# Fitting a nanobody to a helical site of mixed chemistry

A surface that mixes charged and oily side chains poses a double problem. A binder must cover the nonpolar parts, and any charge it shields from water needs a polar partner. The target here, a DUF2116 family Zn-ribbon domain-containing protein from Bacteroidota, presented such a surface to a 112-residue nanobody. Every structure and every effect on binding below was a computational judgment from a predicted interface, and none was measured.

Target sequence: MILKTNDMIHEDCMQCGARLLGRSDKKFCDDGCRNSYHNKRNSNASRVARPVHRNLRLNYTVLSEMIDSGHDQAVLEELTLYGFTEEYHTSSYVNDEGNLVKNVYDVQYRIVKKGRIQFRRISGKRKD

Starting nanobody: EVQLVESGGGLVQAGGSLRLSCVASGITVSYSNLAWYRQPPGNERDWVATIYLFGTKLADSVKGRFTVSRDNAKNTLYLQMNSLEPEDTATYYCWDEIDGIWGQGTLVTVSS

Backbone model:
């Protein structure tokens, strides 16, 4: 589906929240304005997706804070105390050694023996 | 539906203290990074403090005077503000980093 907003609203908005400066419920147009965009922001798909998106972001945040603190592994049970749930990831693959590797955005992780999890940032190499 | 509600603002004299509260619903505060921002009258919103999963950080302008904490049993984030100065006058907002949700704000006025 394509939204053709460029021509009709060169200087005015349309309906879609994102574009309003903020949001939403304020109103639709203004500032201006839309949503209609279906105004349907309360569709079933949206309700289903929201918890998934939060869990993905939380997993990413948990692993990122561990990496930023200088860690590349942890006891999985400890991460679950912060809400980490290993099933939420954006992709996975089996590497050349036969191990399942998962990614949540640009952080890669793998569950290893004895309940440990290893992780690293895929493109987080240091430039200094 | 995530909702953050701030309270505890008011008028206080310079040198005084206030404790702001941000009560959350729809999320668990221990499963989030939460922050305080403030918007002085006529100015942009400035970062004040963040409580992360594993630590806290405060803006240099408030270090030593403000403390951020949370109470998991009450699902509430706090900002303890001591040694208040007129420059601390602002509307203070709570923010959830994971979902990007803002509270409605609570006004703090510090008079000289």
């Amino acid at each position: 589906m394509i939204l053709k907003t460029n021509d009709m609203i060169h200087e005015d908005c349309m309906q879609c929240g994102a574009r309003l400066l903020g949001r939403s419920d304020k109103k639709f147009c203004d500032d201006g304005c839309r949503n209609s965009y279906h105004n349907k922001r309360n569709s079933n798909a949206s309700r289903v997706a929201r918890p998934v998106h939060r869990n993905l972001r939380l997993n990413y945040t948990v692993l990122s804070e561990m990496i930023d603190s200088g860690h590349d592994q942890a006891v999985l049970e400890e991460l679950t105390l912060y809400g980490f749930t290993e099933e939420y990831h954006t992709s996975s693959y089996v590497n050349d050694e036969g191990n399942l590797v998962k990614n949540v955005y640009d952080v890669q992780y793998r569950i290893v023996k004895k309940g440990r999890i290893q992780f690293r940032r895929i493109s987080g190499k240091r430039k200094d | 539906e995530v909702q953050l509600v701030e309270s505890g603002g008011g008028l206080v004299q310079a040198g005084g203290s206030l404790r702001l509260s941000c009560v959350a619903s729809g999320i668990t505060v221990s499963y989030s990074n939460l922050a305080w921002y403030r918007q002085p009258p006529g100015n942009e919103r400035d970062w004040v403090a963040t409580i992360y999963l594993f630590g806290t950080k405060l803006a240099d302008s408030v270090k030593g005077r403000f403390t951020v904490s949370r109470d998991n049993a009450k699902n509430t984030l706090y900002l303890q503000m001591n040694s208040l100065e007129p420059e601390d006058t602002a509307t203070y907002y709570c923010w959830d980093e994971i979902d990007g949700i803002w509270g409605q704000g609570t006004l703090v006025t510090v008079s000289s």

Residues are numbered sequentially along each chain, not by an antibody scheme. The target's largely helical site offered positive Arg54 and Arg57, negative Glu65, polar Thr61, the mostly nonpolar Leu58, Val62, Met66, Leu79, Leu81 and Tyr82, and Gly83 in a loop.

At the start, the nanobody's CDR1 loop reached from target Arg54 to Tyr82 and Gly83, CDR2 gathered around target Glu65, and CDR3 faced the arginines. Each step made its replacements in the best design so far, called the incumbent, and was compared with it.

## Step 1: Asp96Glu and Asp99Gly

Once Asp96Glu and Asp99Gly were made in CDR3, the binder was predicted to grip the target more loosely than the incumbent. Both aspartates had formed salt bridges with target Arg54, and Asp99 also with Arg57. Glutamate kept the charge on a longer arm, while glycine removed it. Lost charge pairing was a plausible cause, but the variant could not be placed reliably, and neither replacement was tested alone.

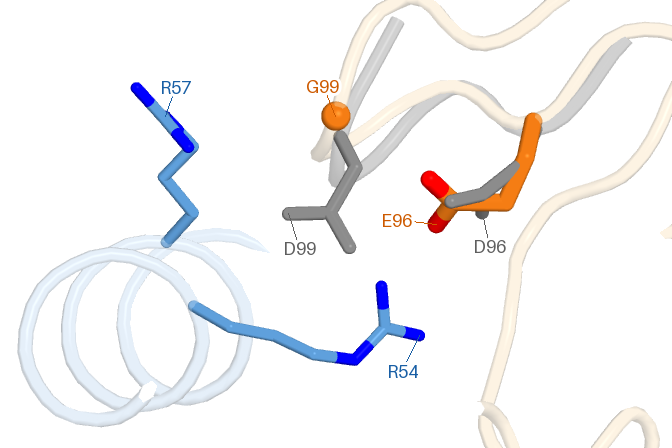
Asp96Glu and Asp99Gly laid onto the earlier pose near target Arg54 and Arg57, with old side chains gray, new ones orange and target residues blue. Dashes in these pictures mark polar contacts in a single prediction; only those that persist from model to model count as bonds in the text.

## Step 2: Ser30Leu and Tyr31His

Ser30Leu with Tyr31His, in CDR1, gave stronger predicted binding than the incumbent. Ser30 had made no lasting contact, whereas leucine rested against target Tyr82. His31 kept the tyrosine's backbone hydrogen bond to target Arg54 and its contacts with Leu58, Tyr82 and Gly83, and added hydrogen bonds to the backbone of Leu81 and Gly83.

Binder Ile27 and Asp96 lost their interactions with target Arg54. The added nonpolar cover and hydrogen bonding presumably outweighed this, and the pair entered the incumbent together.

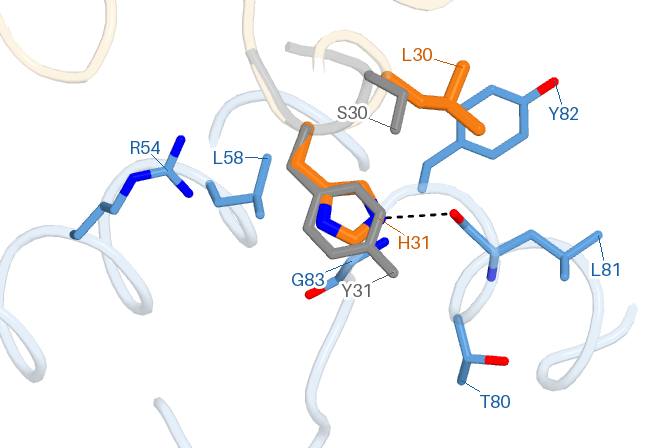
Ser30Leu and Tyr31His beside target Arg54, Leu58, Leu81, Tyr82 and Gly83.

## Step 3: Ile98Ala

Against the target, the CDR3 variant Ile98Ala was predicted to perform far worse than the incumbent. Isoleucine had lain against target Arg54, Arg57 and Leu58, and the alanine variant found no dependable pose. An arginine has a hydrocarbon stem beneath its charged tip, and a lone methyl group was probably too small to cover such stems and the neighboring leucine.

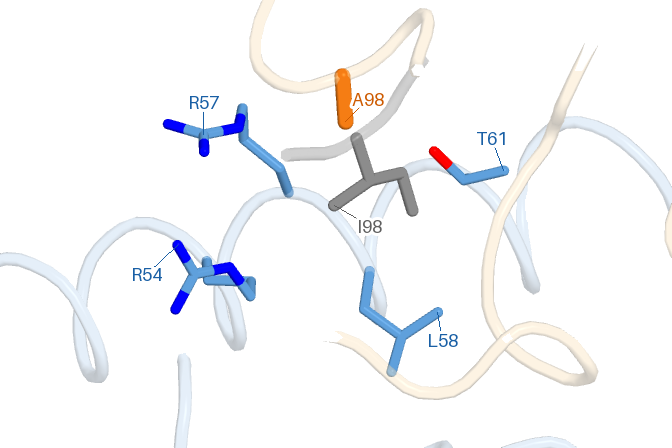
Ile98Ala with target Arg54, Arg57, Leu58 and Thr61.

## Step 4: Ser32Glu and Leu53Lys

The computed effect of Ser32Glu in CDR1 with Leu53Lys in CDR2 was unfavorable for binding. Ser32 had only grazed target Arg54, and glutamate formed a salt bridge with it. Lys53 kept most of the leucine's contacts, traded packing against target Thr61 for a hydrogen bond, and paired with Glu65. Binder Glu97 gained a backbone hydrogen bond to target Arg57.

However, binder His31 lost its hydrogen bonds to target Arg54 and Gly83, and Asp99 its packing against Arg54. Charged groups must shed water to pair, so the new salt bridges may not have repaid those losses.

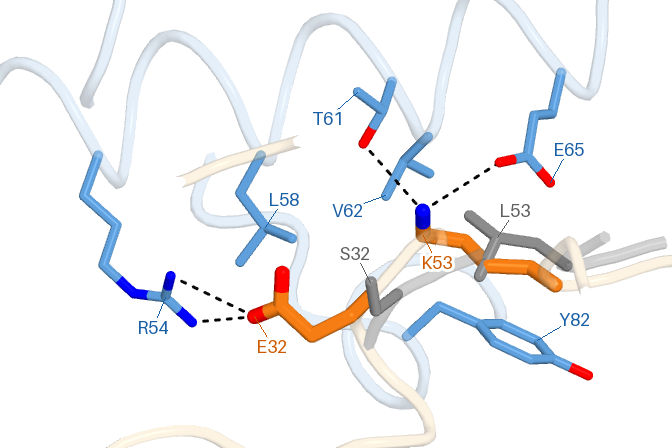
Ser32Glu and Leu53Lys among target Arg54, Thr61, Val62, Glu65 and Tyr82.

## Step 5: Leu30Arg and His31Tyr

Leu30Arg with His31Tyr was predicted to be strongly affinity-reducing. The pair put a charge where leucine had covered target Tyr82 and removed the histidine that bonded to the backbone of target Leu81 and Gly83. With no trustworthy pose, the damage could not be divided between them.

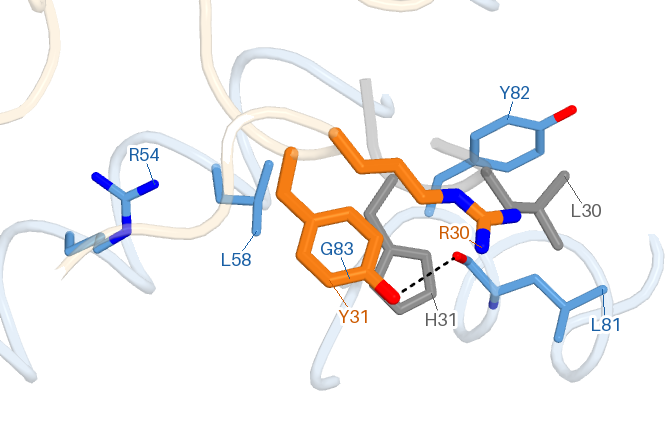
Leu30Arg and His31Tyr near target Leu58, Leu81, Tyr82 and Gly83.

## Step 6: Leu53Ile and Ile98Tyr

For Leu53Ile with Ile98Tyr, the computed outcome was strongly negative for binding. Leu53 had touched target Thr61, Val62, Glu65 and Tyr82, and Ile98 the arginines and Leu58. Isoleucine branches closer to the backbone than leucine, and tyrosine is much bulkier than isoleucine. Either might have spoiled the fit, but the variant's position was too uncertain to tell.

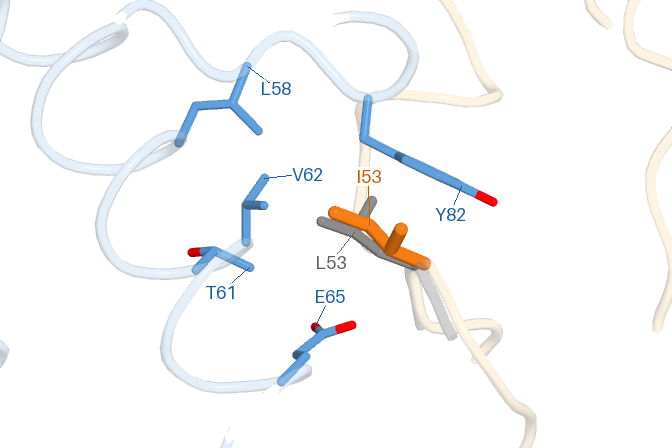
Leu53Ile laid onto the earlier pose by target Leu58, Thr61, Val62, Glu65 and Tyr82.

## Step 7: Ile98Gln

With Ile98Gln, the binder was expected to hold the target far more loosely than the incumbent. No reliable pose emerged. Glutamine had ample length but ended in a polar amide, suggesting that the patch formed by target Arg54, Arg57 and Leu58 needed nonpolar character as well as size.

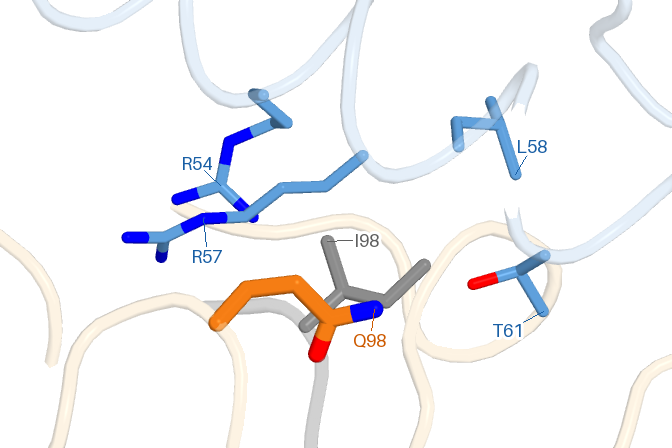
Ile98Gln beside target Arg54, Arg57, Leu58 and Thr61.

## Step 8: Asn33Ser and Asp99Met

Asn33Ser in CDR1 with Asp99Met in CDR3 gave far weaker predicted binding than the incumbent. Asn33 had hydrogen-bonded to target Glu65, and Asp99 had formed a salt bridge with target Arg54. Serine is shorter and methionine uncharged, so both links may have failed, although the modelling left the pose unresolved.

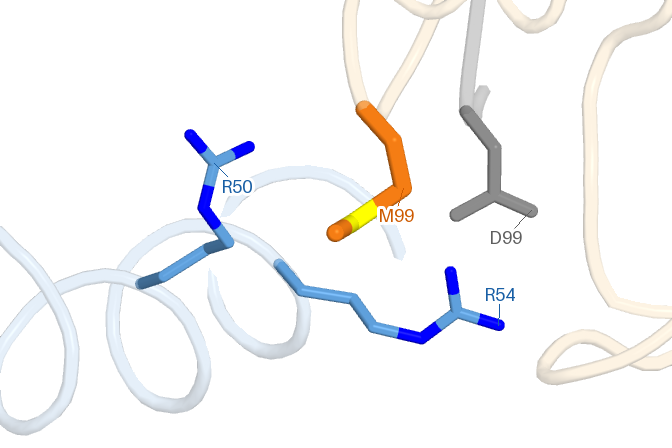
Asp99Met with target Arg50 and Arg54.

## Step 9: Phe54His and Ile98Glu

The variant carrying Phe54His in CDR2 and Ile98Glu was predicted to perform far worse than the incumbent. Binder Phe54 had lain against target Glu65, Met66 and Tyr82, with a backbone hydrogen bond to Glu65. Both replacements made nonpolar contact residues more polar, and no credible pose remained. Placing an acid near the target's arginines was not enough to rescue the pair.

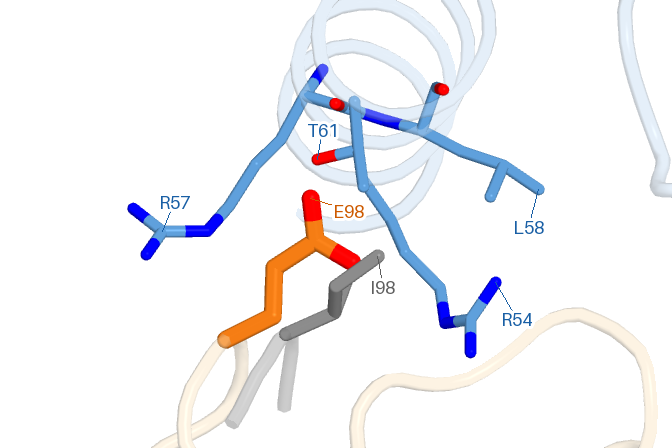
Ile98Glu laid onto the earlier pose near target Arg54, Arg57, Leu58 and Thr61.

## Step 10: Leu53Phe

The modelled effect of Leu53Phe was favorable for binding. Phenylalanine kept the leucine's contacts with target Thr61, Val62, Glu65 and Tyr82, and its backbone hydrogen bond to Glu65. Neighboring binder Phe54 newly reached target Val62, while His31 lost its contact with target Leu58 and its hydrogen bond to Gly83.

Since the partners of position 53 were unchanged, the gain probably came from a broad ring covering the same surface more fully. Phe53 was carried forward.

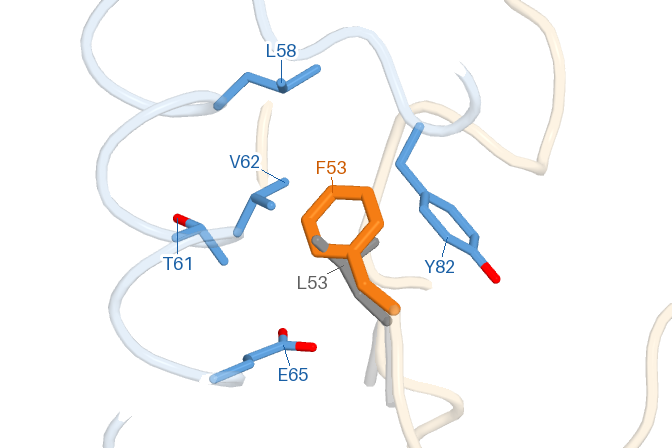
Leu53Phe against target Leu58, Thr61, Val62, Glu65 and Tyr82.

## Step 11: Ile27Trp and His31Tyr

Ile27Trp with His31Tyr, both in CDR1, was computed to be strongly affinity-reducing. Tryptophan settled against target Arg54, which isoleucine had only brushed. Tyr31 reached target Leu58 but lacked the histidine's hydrogen bond to the Leu81 backbone, and binder Phe54 exchanged packing against target Glu65 for Leu79.

His31Tyr had also featured in step 5, which hinted that the histidine mattered, though tryptophan's bulk could have contributed here.

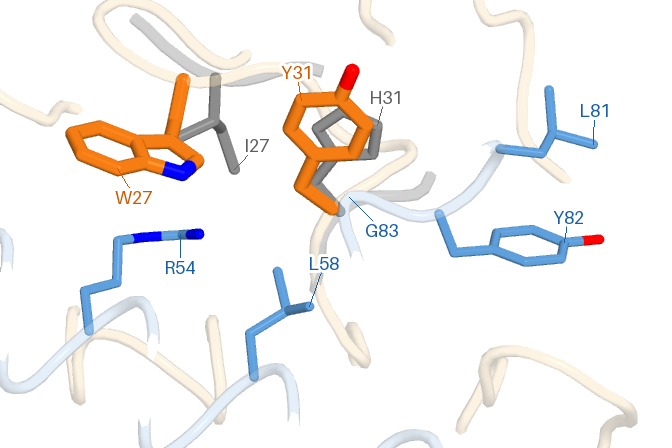
Ile27Trp and His31Tyr beside target Arg54, Leu58, Leu81, Tyr82 and Gly83.

## Step 12: Leu30Arg and Ile98Leu

Computed against the incumbent, Leu30Arg with Ile98Leu was flat for binding. Arg30 still touched target Tyr82 but lost the contact that Leu30 now had with Leu81. Leu98 stayed against target Leu58, gave up packing with Arg54, Arg57 and Thr61, and made a backbone hydrogen bond to Arg57. Both may have been tolerated, or their effects may have cancelled. The incumbent stayed.

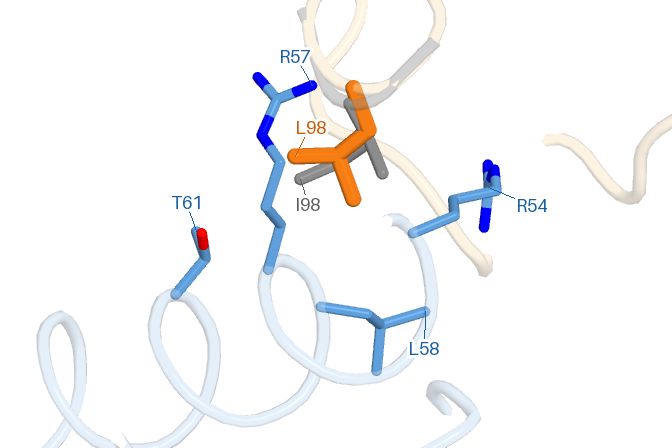
Ile98Leu with target Arg54, Arg57, Leu58 and Thr61.

## Step 13: Ile98Leu and Gly100Phe

Once Ile98Leu and Gly100Phe were made in CDR3, the binder was predicted to grip more tightly than the incumbent. Leu98 behaved as in step 12. Gly100 had offered no stable contact, whereas phenylalanine lay against target Arg57, whose flat, positive tip suits an aromatic ring. That contact was a plausible source of the gain, but Phe100 was never tested without Leu98. Both were carried forward.

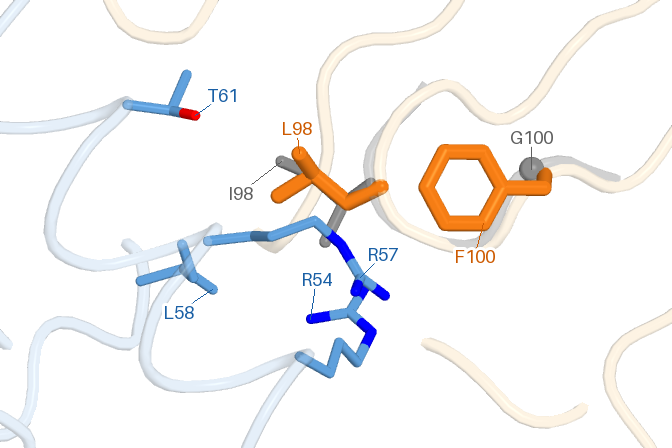
Ile98Leu and Gly100Phe by target Arg54, Arg57, Leu58 and Thr61.

## Step 14: Thr28Ser and Tyr52Lys

Thr28Ser in CDR1 with Tyr52Lys in CDR2 was equivalent to the incumbent in predicted binding. Position 28 had no lasting target contact in either form. Lys52 leaned on target Glu65 as tyrosine had, without forming a salt bridge. Neither replacement was kept.

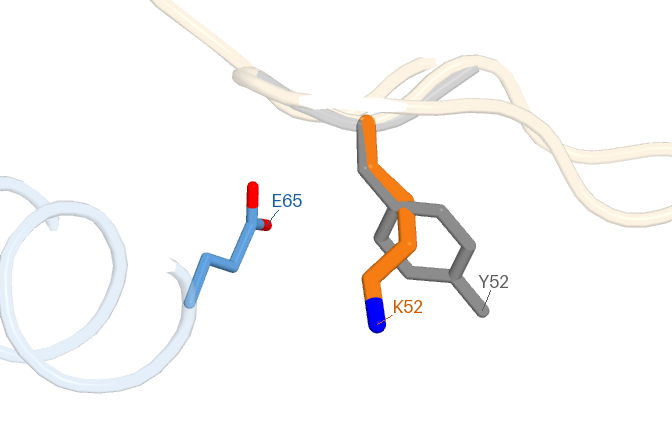
Tyr52Lys beside target Glu65, with the old binder laid onto the new pose.

## Step 15: Val29Ile and Tyr52Lys

The variant combining Val29Ile in CDR1 with Tyr52Lys was predicted to perform on par with the incumbent, which remained in place. The extra carbon at position 29 found no target partner, and Lys52 again simply rested against target Glu65.

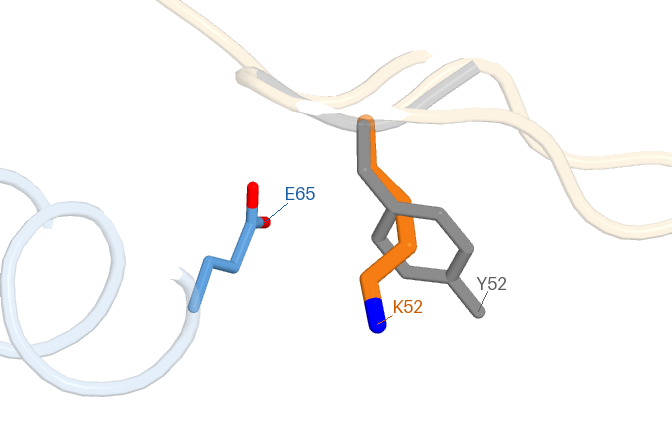
Tyr52Lys next to target Glu65.

## Step 16: Tyr52Lys

The computed effect of Tyr52Lys alone was neutral for binding. Contact with target Glu65 persisted, so a lysine's hydrocarbon stem apparently served as well as the ring, and the opposite charge brought no evident benefit. This also suggested that the replacements at positions 28 and 29 had done little. Tyr52 stayed.

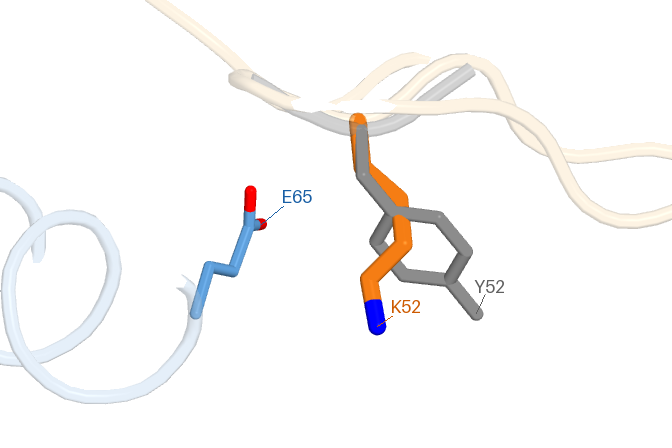
Tyr52Lys alone, with target Glu65.

## Step 17: Tyr52Arg and Phe53Ser

Tyr52Arg with Phe53Ser was predicted to be strongly affinity-reducing. Arg52 kept the contact with target Glu65. Phe53 had by now spanned target Leu58, Thr61, Val62, Glu65 and Tyr82, but serine reached only Tyr82 and lost the backbone hydrogen bond to Glu65.

Binder Asn33 switched its hydrogen bond from target Glu65 to Thr61, Leu30 left target Leu81, and Ser32 and Leu98 gained contacts with target Arg54. Because position 52 had tolerated lysine, the missing ring at 53 was the likelier cause, though it was not isolated.

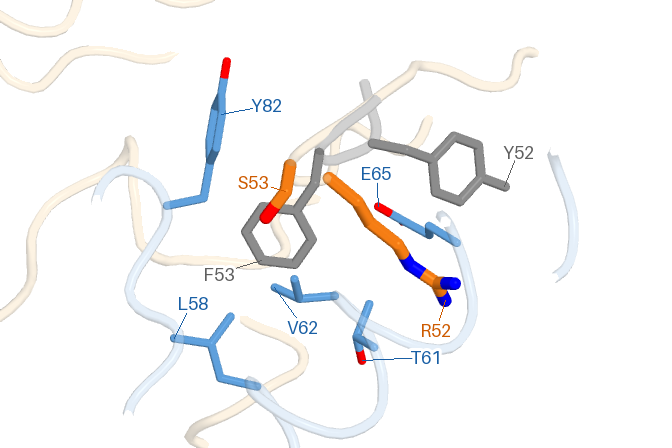
Tyr52Arg and Phe53Ser with target Leu58, Thr61, Val62, Glu65 and Tyr82.

## Step 18: Leu98Tyr

For Leu98Tyr, the computed outcome was negative for binding. Tyrosine kept the contact with target Leu58, added packing against Arg54 and Arg57, and hydrogen-bonded to Thr61. The leucine's backbone hydrogen bond to Arg57 disappeared, while binder Glu97 gained one along with a salt bridge.

Meanwhile, binder Phe100 left target Arg57, and Asn33 lost its bond to target Glu65. The larger ring seemed to win its contacts at the expense of others.

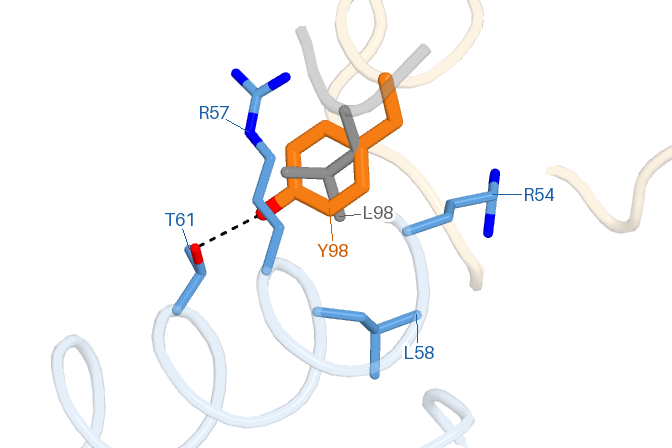
Leu98Tyr among target Arg54, Arg57, Leu58 and Thr61.

## Step 19: Leu98Asp

With Leu98Asp, the binder was expected to hold the target far more loosely than the incumbent. Leucine had covered target Leu58 and bonded through its backbone to Arg57, whereas the aspartate variant could not be positioned with confidence. Despite the nearby arginines, a short, charged side chain was probably a poor partner for this nonpolar spot.

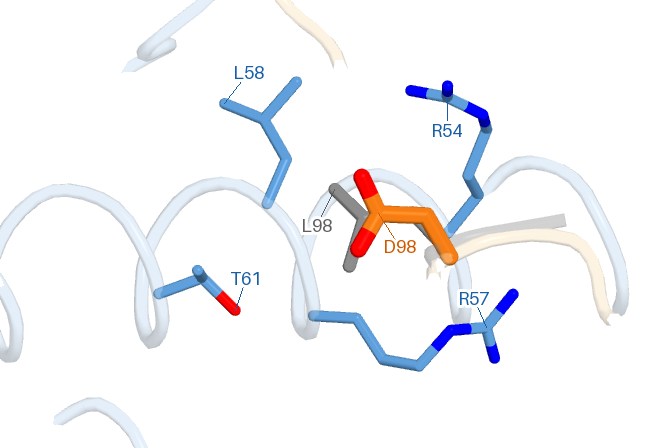
Leu98Asp laid onto the earlier pose by target Arg54, Arg57, Leu58 and Thr61.

## The resulting design

The best design was that of step 13, carrying Ser30Leu, Tyr31His, Leu53Phe, Ile98Leu and Gly100Phe. Its interface was modelled with confidence, and its predicted binding was far better than the starting nanobody's.

Final sequence: EVQLVESGGGLVQAGGSLRLSCVASGITVLHSNLAWYRQPPGNERDWVATIYFFGTKLADSVKGRFTVSRDNAKNTLYLQMNSLEPEDTATYYCWDELDFIWGQGTLVTVSS

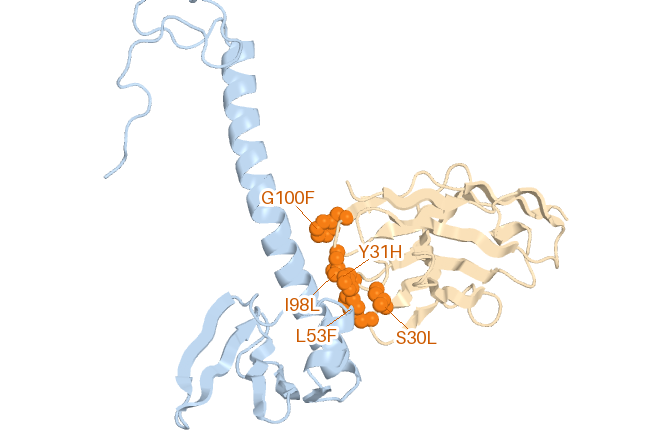
The final complex, with the target pale blue, the binder pale orange and side chains that differ from the start as orange spheres.

## What this target wants from a binder

The predictions favored nonpolar cover held in place by well-sited polar links. In CDR2, they favored phenylalanine at 53, across the target surface from Leu58 to Glu65 and Tyr82, with binder Phe54 alongside reaching target Met66. In CDR1, they favored Leu30 and His31 as a pair, covering target Tyr82 and bonding to the Leu81 backbone. In CDR3, they favored a medium-sized aliphatic residue at 98 against target Leu58, with Leu98 accompanied by an aromatic ring at 100 against target Arg57.

Binder Asn33 and Asp99 supplied polar partners for target Glu65 and Arg54, and looked worth keeping, though neither was changed alone. Positions 28, 29 and 52 accepted the serine, isoleucine and lysine tried there, without predicted benefit.

The predictions argued against tiny, polar, acidic or bulky aromatic side chains at 98 and, less directly, against losing His31 or shrinking Phe53. They also gave no support to trading nonpolar contacts for charges merely because an opposite charge lay nearby.